An exposed β-strand edge poses a particular chemical problem: its backbone offers hydrogen bonds that need a precisely aligned partner, while the side chains around it mix greasy and charged surfaces. This site on the acyl-coenzyme A thioesterase THEM4, from an unclassified Desulfotomaculum, has such an edge next to a helix. Every verdict on binding here, like every structure, comes from computation rather than measurement.

The target sequence: MEDRRNNLCIACSSSNPNGFHVEFKLQDNVCRAYFTAGENHQGRNGLMHGGLISTLLDEAMGQLLWSQNKIAVTAEMKISFSLPVSIGEKLLIEARETDSSRRLCKLSAAITLPDEKQAVTAEGKFLPAKLQ

The starting minibinder, 73 residues long: DDDDDLDLPDAELFARYGQRFLALFLSAFGDLGADAEASVRFFEDDDTLKARVTRRWRDGGNWEEATSIVEVQ

Predicted structure:
Amino acid sequence: MEDRRNNLCIACSSSNPNGFHVEFKLQDNVCRAYFTAGENHQGRNGLMHGGLISTLLDEAMGQLLWSQNKIAVTAEMKISFSLPVSIGEKLLIEARETDSSRRLCKLSAAITLPDEKQAVTAEGKFLPAKLQ
Amino acid sequence: DDDDDLDLPDAELFARYGQRFLALFLSAFGDLGADAEASVRFFEDDDTLKARVTRRWRDGGNWEEATSIVEVQ
């Protein structure tokens, strides 16, 4: 499916030539993956494009919700860029739920560089979808 | 409280615009360097999905900020 209005797997689609093809694993309520950006993810000067970084973090948080049998859409995303993310670095992506209410799920995610510094952090607010 | 204060769009409207979120994220969060922040908050206006995009960045020791509203197409 084929329904273009469902964006839950945009970044993970194996048929999308610009897809990340990232396998997320859930352990201890943390969604984790490793990812190494290639040249097709570059923004400027050998750096990963900030929009693609943001998409990757949004996907990590969404996958955590999927693992909890929650269908949700991004309502708000806040991202803080602290360190540059270079093409070719092996990145650790992690997402965790920080709070949840009846209407809104709040999650956080981060990208950690090989030297264990957090380069980018994100906070997302997700609206559970009611597909009727 | 802030959970109830959000003017959140209908999830069906979100599903209609799914692939276009990547383009919005590329625009909203592209080209920001270190010492930068950006946020995107989606809202519905007359059956149209829109986003408030706020970008903040540090330039010469000062924070700069820009806010815009964009239609999600």

The binder's first strand, residues 35 to 42, pairs with the backbone of target F81, I79, M77 and A75. Its first helix sets F14 against target V73 and T74, and lays L22, F25 and L26 along target residues H49 to D58. In the connecting loop, F29 rests against target S54, I79 and F81. Target residues are always marked as such, and all others belong to the binder. Each mutant is compared with the parent sequence, the best design so far.

Against the target, the E37P, A38G, V40S mutant is predicted to perform far worse than the parent sequence. In the parent strand, E37 touches target S80, while A38 and V40 pair with target I79 and M77. The mutant cannot be placed reliably on the target. Proline lacks an amide hydrogen and glycine adds flexibility, so a disrupted strand is a reasonable inference.

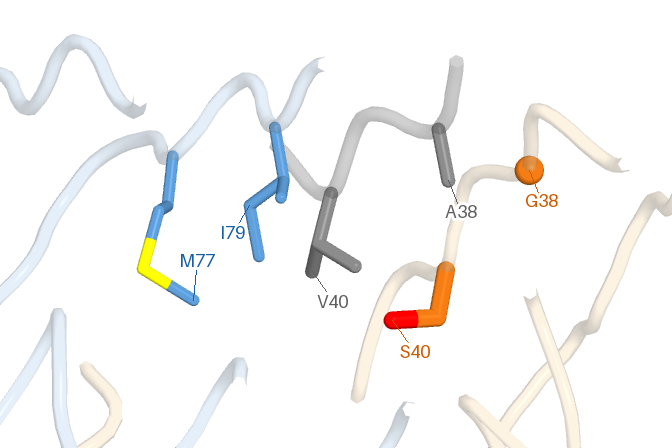
A38G and V40S beside target M77 and I79, with old side chains in gray, new ones in orange and target residues in blue. Dashes in these pictures mark polar contacts in a single prediction; a bond that most other predictions lack is treated as absent in the text.

In this binder, L8F, G30A, A36K and F42E together sharply reduce predicted binding. Loop residue F8 gains contact with target A75, L104 and L127, A30 only grazes the target, and K36 keeps its strand pairing. E42 also stays paired but no longer packs against target A75. The binder shifts, and F25 leaves target S54 and D58. A carboxylate in place of a ring at a nonpolar contact is one plausible cause.

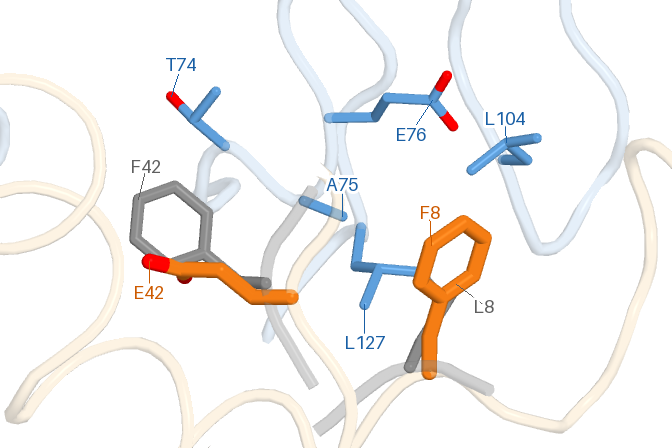
L8F and F42E with target T74, A75, E76, L104 and L127.

Engineered into the parent sequence, F14Y, G18L and R41K roughly preserve predicted binding. On the helix, Y14 holds target V73 but loses target T74, and L18 finds no lasting partner. K41 lies against target E76 as arginine did, retaining the complementary charge. A tie leaves the parent sequence unchanged.

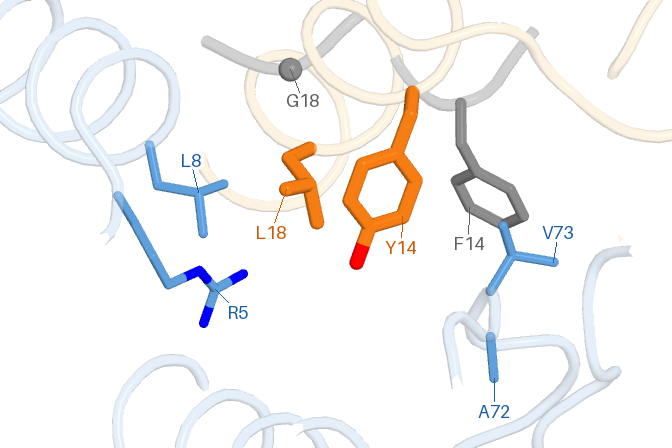
F14Y and G18L near target R5, L8, A72 and V73, with the old binder overlaid on the new pose.

The combination F14S, F21M, L32V and E37M appears inconsequential for modelled binding, although the binder moves. S14 loses target T74, while M21, further along the helix, picks it up, so the two may offset each other. V32 and M37 keep their predecessors' contacts with target F81 and S80.

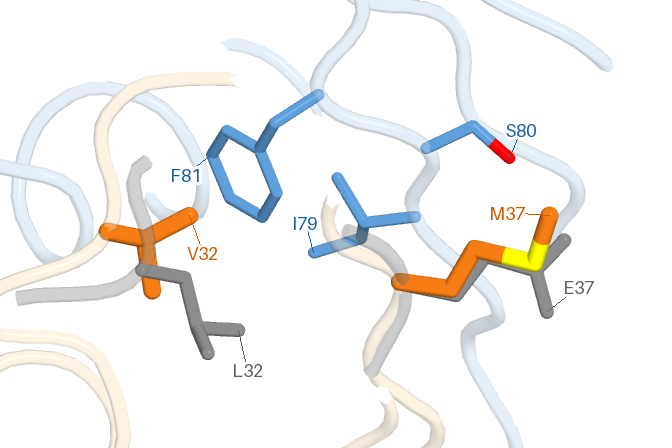
E37M and L32V alongside target I79, S80 and F81.

For predicted binding to the target, A34D, D35N and E37K are neutral. D34, at the end of the loop, touches target P84 as well as target L83. N35 still pairs with target F81, and K37 still lies against target S80. These contacts do not require an acid, which may be why the charge changes are tolerated.

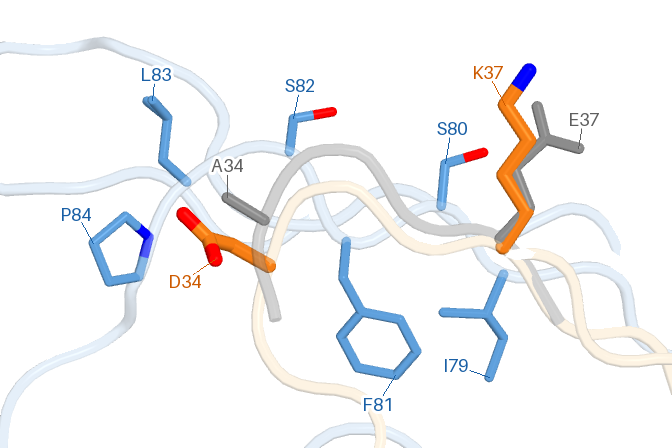
A34D and E37K along target residues I79 to P84.

The Y17M, Q19R, D35N, V40L mutant is expected to perform on par with the parent sequence. Neither new helix residue engages the target steadily, and the old ones hardly did. N35 and L40 maintain the backbone bonds to target F81 and M77, illustrating how strand pairing can survive a change of side chain.

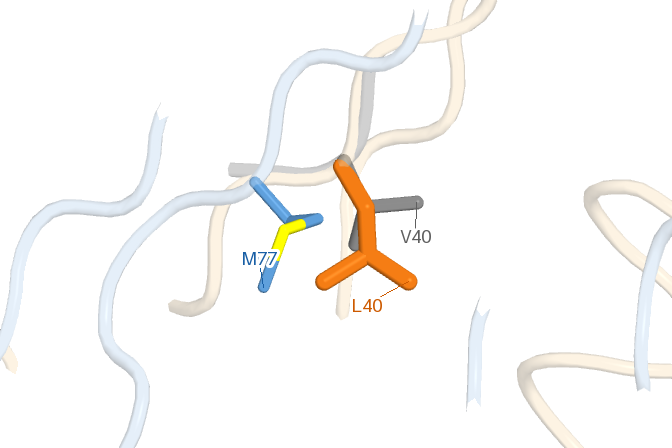
V40L next to target M77.

Together, G18K, F29H, A38R and R41K reduce computed binding. K18 gains a salt bridge to target D58 and a hydrogen bond to target T74, and both strand substitutions keep their contacts. However, H29 gives up the phenylalanine's packing against target S54, I79 and F81, the binder shifts, and F25 and L26 lose contacts. The new polar bonds seem not to repay the lost packing.

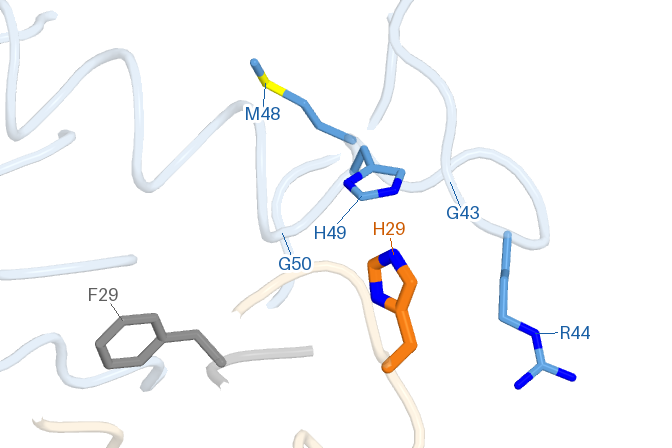
F29H near target G43, R44, M48, H49 and G50, with the old binder superimposed on the new pose.

Introduced into the parent sequence, F25M, G33T, S39T and V40L tighten predicted binding. Flexible M25 keeps target S54 and D58 while releasing target T55. T33 gives the loop a side chain that reaches target L47. T39, whose β-branching suits a strand, touches target E76 as well as target K78, and nearby E37 gains a hydrogen bond to target S80. L40 pairs as valine did. The threonines offer an attractive explanation, but no substitution is isolated. All four carry forward into the new parent sequence.

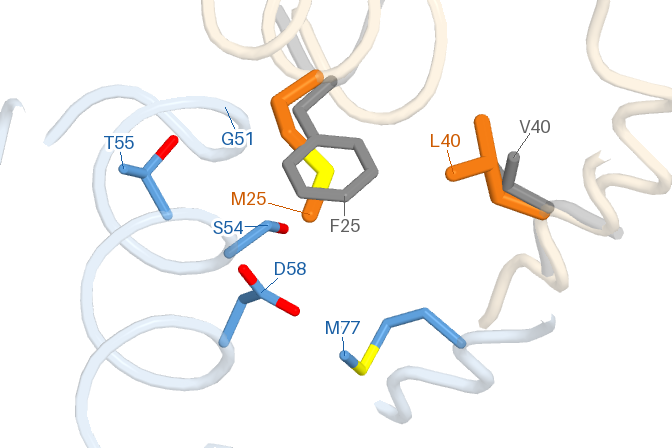
F25M and V40L with target G51, S54, T55, D58 and M77.

P9G, F21D and L32F appear to make little difference to predicted binding. P9 and F21 only brush the target in this parent, so their replacements have little to lose, and F32 takes over the loop's contact with target F81. New contacts from L6 to target R103, L104 and K125 may balance the hydrogen bonds lost by G30 and E37.

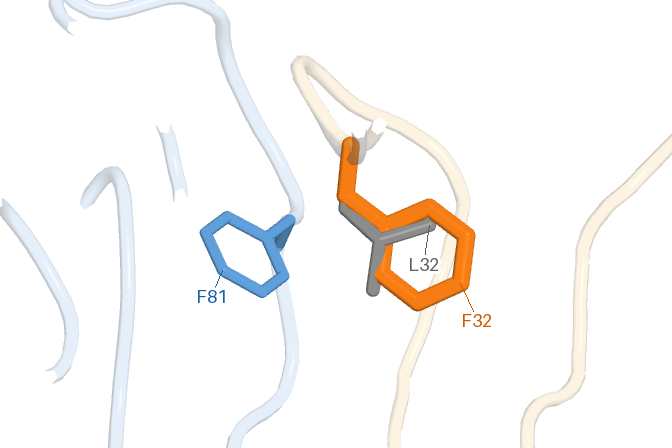
L32F beside target F81.

For modelled binding, L26Q, L32M, E37Y and R41P are severely detrimental. In the parent, L26 covers target G51 and L52, L32 meets target F81, and E37 and R41 form salt bridges with target K78 and E76. No trustworthy arrangement emerges for the mutant, so its contacts are unknown. Proline in the pairing strand is again a suspect, as is polar glutamine at a greasy helix contact.

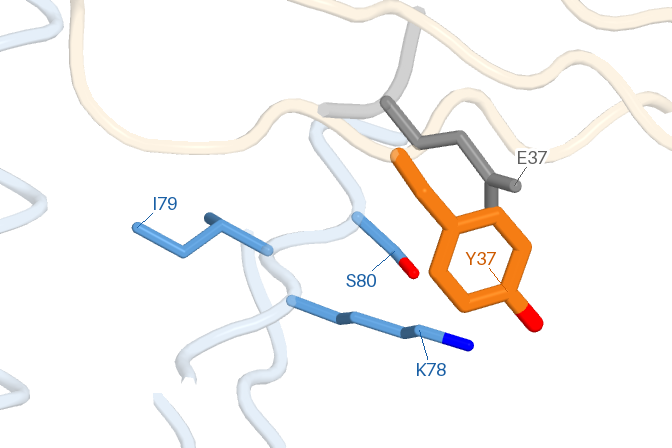
E37Y with target K78, I79 and S80.

Against the target, the L8E, P9D, L32V, A38G mutant is predicted to perform worse than the parent sequence. The two acidic loop residues let go of target L127, whereas V32 retains target F81. G38 still pairs with target I79, but neighboring E37 loses its salt bridge. Lost hydrophobic contact and a more flexible strand could both contribute.

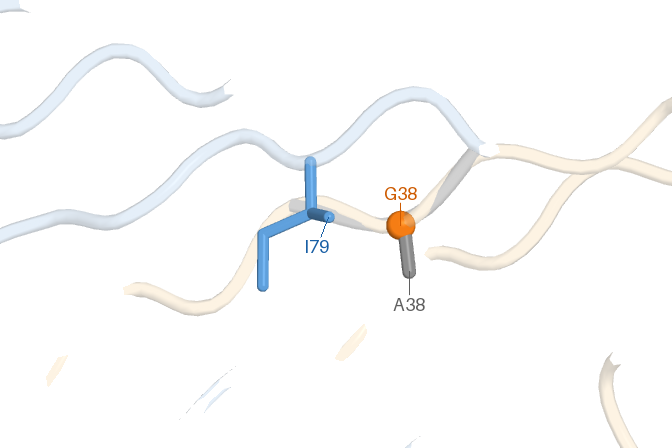
A38G opposite target I79.

In this binder, Y17F, D35S and L40F lower predicted binding. Position 17 remains clear of the target, and both strand residues keep their backbone bonds. F40 adds bulk without new packing, while M25 leaves target D58 and hydrogen bonds to target G50 and S80 disappear. The ring may fit poorly, although similar losses occur in neutral mutants.

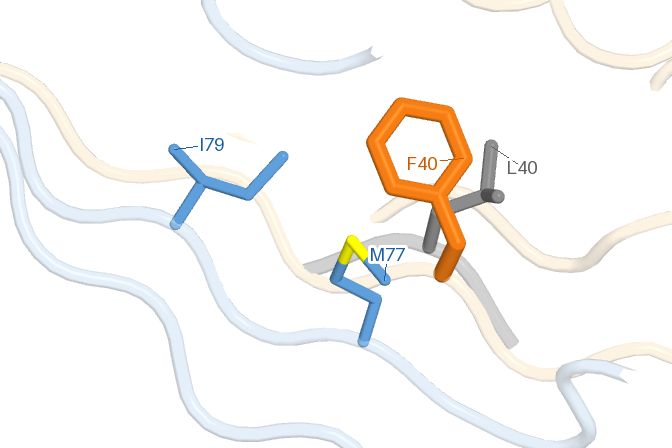
L40F near target M77 and I79.

Built into the parent sequence, P9Y, F29N, E37A and R41V loosen computed binding. Y9 gains packing against target V73 and L127. N29 hydrogen-bonds to target G51 and S54 but abandons the hydrophobic group of target M77, I79 and F81. A37 and V41 also remove the strand's salt bridges. The blame cannot be divided, but polar bonds again look like a poor exchange for the F29 ring.

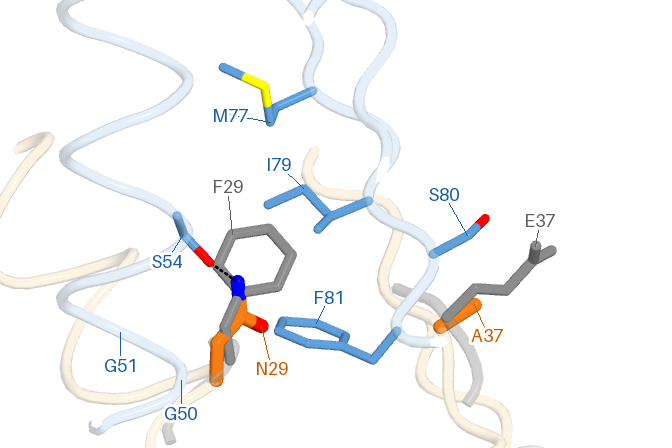
F29N and E37A with target G50, G51, S54, M77, I79, S80 and F81.

D3E, Y17D and F21D appear inconsequential for predicted binding. The original residues make faint contact at most, and none of the replacements settles on the target. D5 gains a salt bridge to target K125, while G30 loses its bond to target G50. The added charges are probably tolerated because they can remain in water.

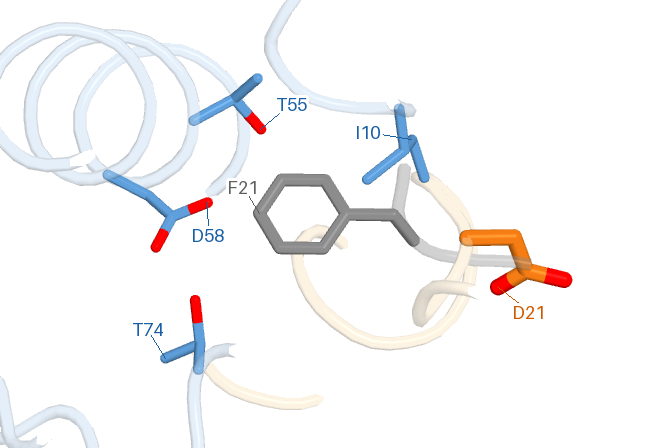
F21D with target I10, T55, D58 and T74.

For expected binding to the target, A34F, E37Y and L40I are neutral. F34 spreads across target L83 and P84, and I40 adds side-chain contact with target M77. Y37 still touches target S80 but forfeits the glutamate's salt bridge and hydrogen bond. Those bonds thus seem dispensable, at least when packing increases elsewhere.

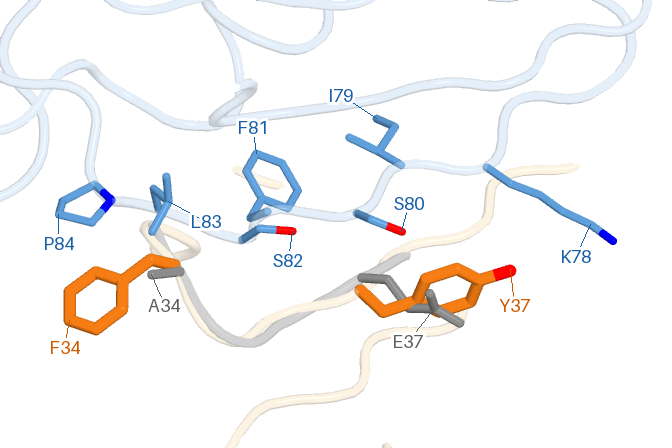
A34F and E37Y along target residues K78 to P84.

The F21L, D31S, L40W mutant performs worse than the parent sequence in the prediction. Positions 21 and 31 have little contact before or after. W40 reaches target M77 and I79, but F29 loses target S54 and F81, and G30 loses its backbone bond. Since F29 uses the same hydrophobic patch, the large indole may be crowding the loop.

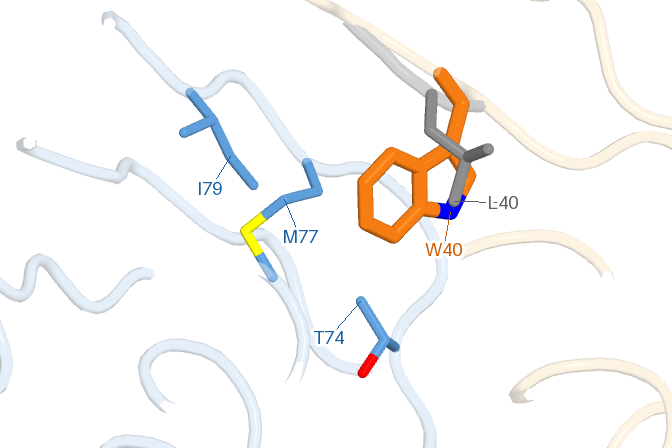
L40W among target T74, M77 and I79.

In this binder, D3S, Q19L, D31F and L32I reduce modelled binding. S3 loses a glancing contact with target K125, L19 and F31 gain packing against target A11 and R44, and I32 keeps target F81. The binder shifts and M25 leaves target D58, but the contacts do not clearly explain the decline.

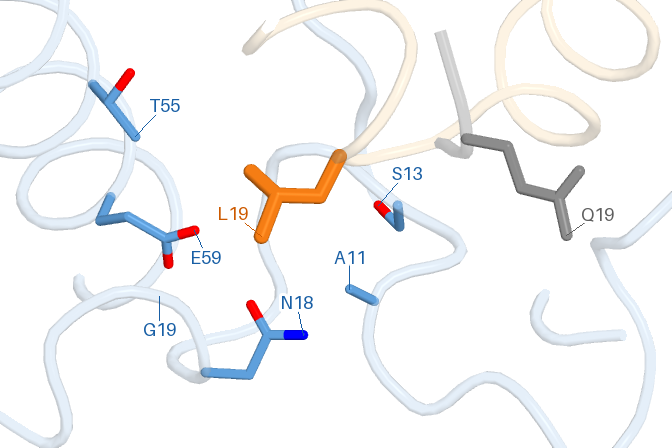
Q19L near target A11, S13, N18, G19, T55 and E59, with the old binder overlaid on the new pose.

Engineered into the parent sequence, A11F, F14I, L40S and R41K leave predicted binding about the same. F11 extends from target A129 onto target A72, V73, L127 and P128, and I14 adds target A75. S40 stays paired, but K41 lacks the arginine's salt bridge, and T39 loses target E76 and K78. Gains on the helix may cancel losses on the strand.

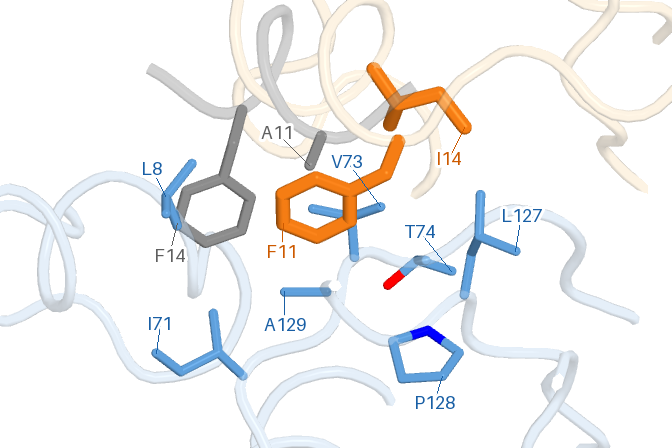
A11F and F14I with target L8, I71, V73, T74, L127, P128 and A129.

Y17M, G18A and L22H appear highly beneficial to predicted binding. In the parent helix, L22 rests on target I10. H22 instead fits against target S14, T55 and D58, hydrogen-bonding to the backbone of target S14 and to target D58. An imidazole can both pack and form hydrogen bonds, which plausibly suits this polar patch. M17 reaches target V73 and A75, where tyrosine had no lasting contact, and A18 grazes target V73 and may steady the helix. L8 and P9 also engage target K130, although A11, M25 and F29 each lose a contact. Y17M appeared earlier in a neutral mutant, so any benefit from it probably depends on context. All three substitutions are kept.

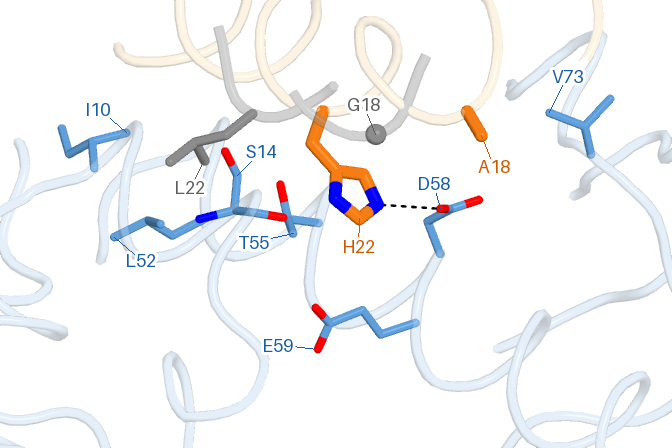
L22H and G18A with target I10, S14, L52, T55, D58, E59 and V73.

This mutant is the best design overall and is predicted to bind far better than the starting design. It carries Y17M, G18A, L22H, F25M, G33T, S39T and V40L.

Its sequence: DDDDDLDLPDAELFARMAQRFHALMLSAFGDLTADAEATLRFFEDDDTLKARVTRRWRDGGNWEEATSIVEVQ

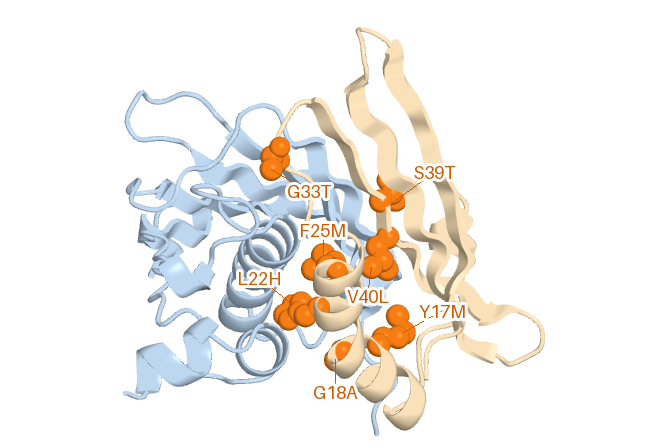
The whole final complex, with the target in pale blue, the binder in pale orange and side chains that differ from the start as orange spheres.

The predictions favor a binder whose residues 35 to 42 form an intact strand along the target edge from F81 to A75. Because this pairing uses backbone atoms, several side chains can vary, notably at 35 and 37. The best design has alanine at 38, threonine at 39 and a phenylalanine at 42 that covers target A75. Position 40 accepts valine, leucine or isoleucine, and even serine in one context.

Around the strand, the favored side chains are largely hydrophobic: leucine at 8 near target L127, leucine at 26 on target G51 and L52, phenylalanine at 29 against target I79, and a nonpolar residue at 32 beside target F81. The improved combinations add methionines at 17 and 25, alanine at 18, threonine at 33 against target L47, and a histidine at 22 that hydrogen-bonds to target S14 and D58.

The predictions disfavor proline or glycine in the pairing strand, large aromatics at 40, and polar replacements at 8, 26, 29 or 42. Each of these preferences is inferred from substitutions made in groups. Taken together, they favor adding polar bonds where the target offers partners, while keeping the strand pairing and hydrophobic packing in place.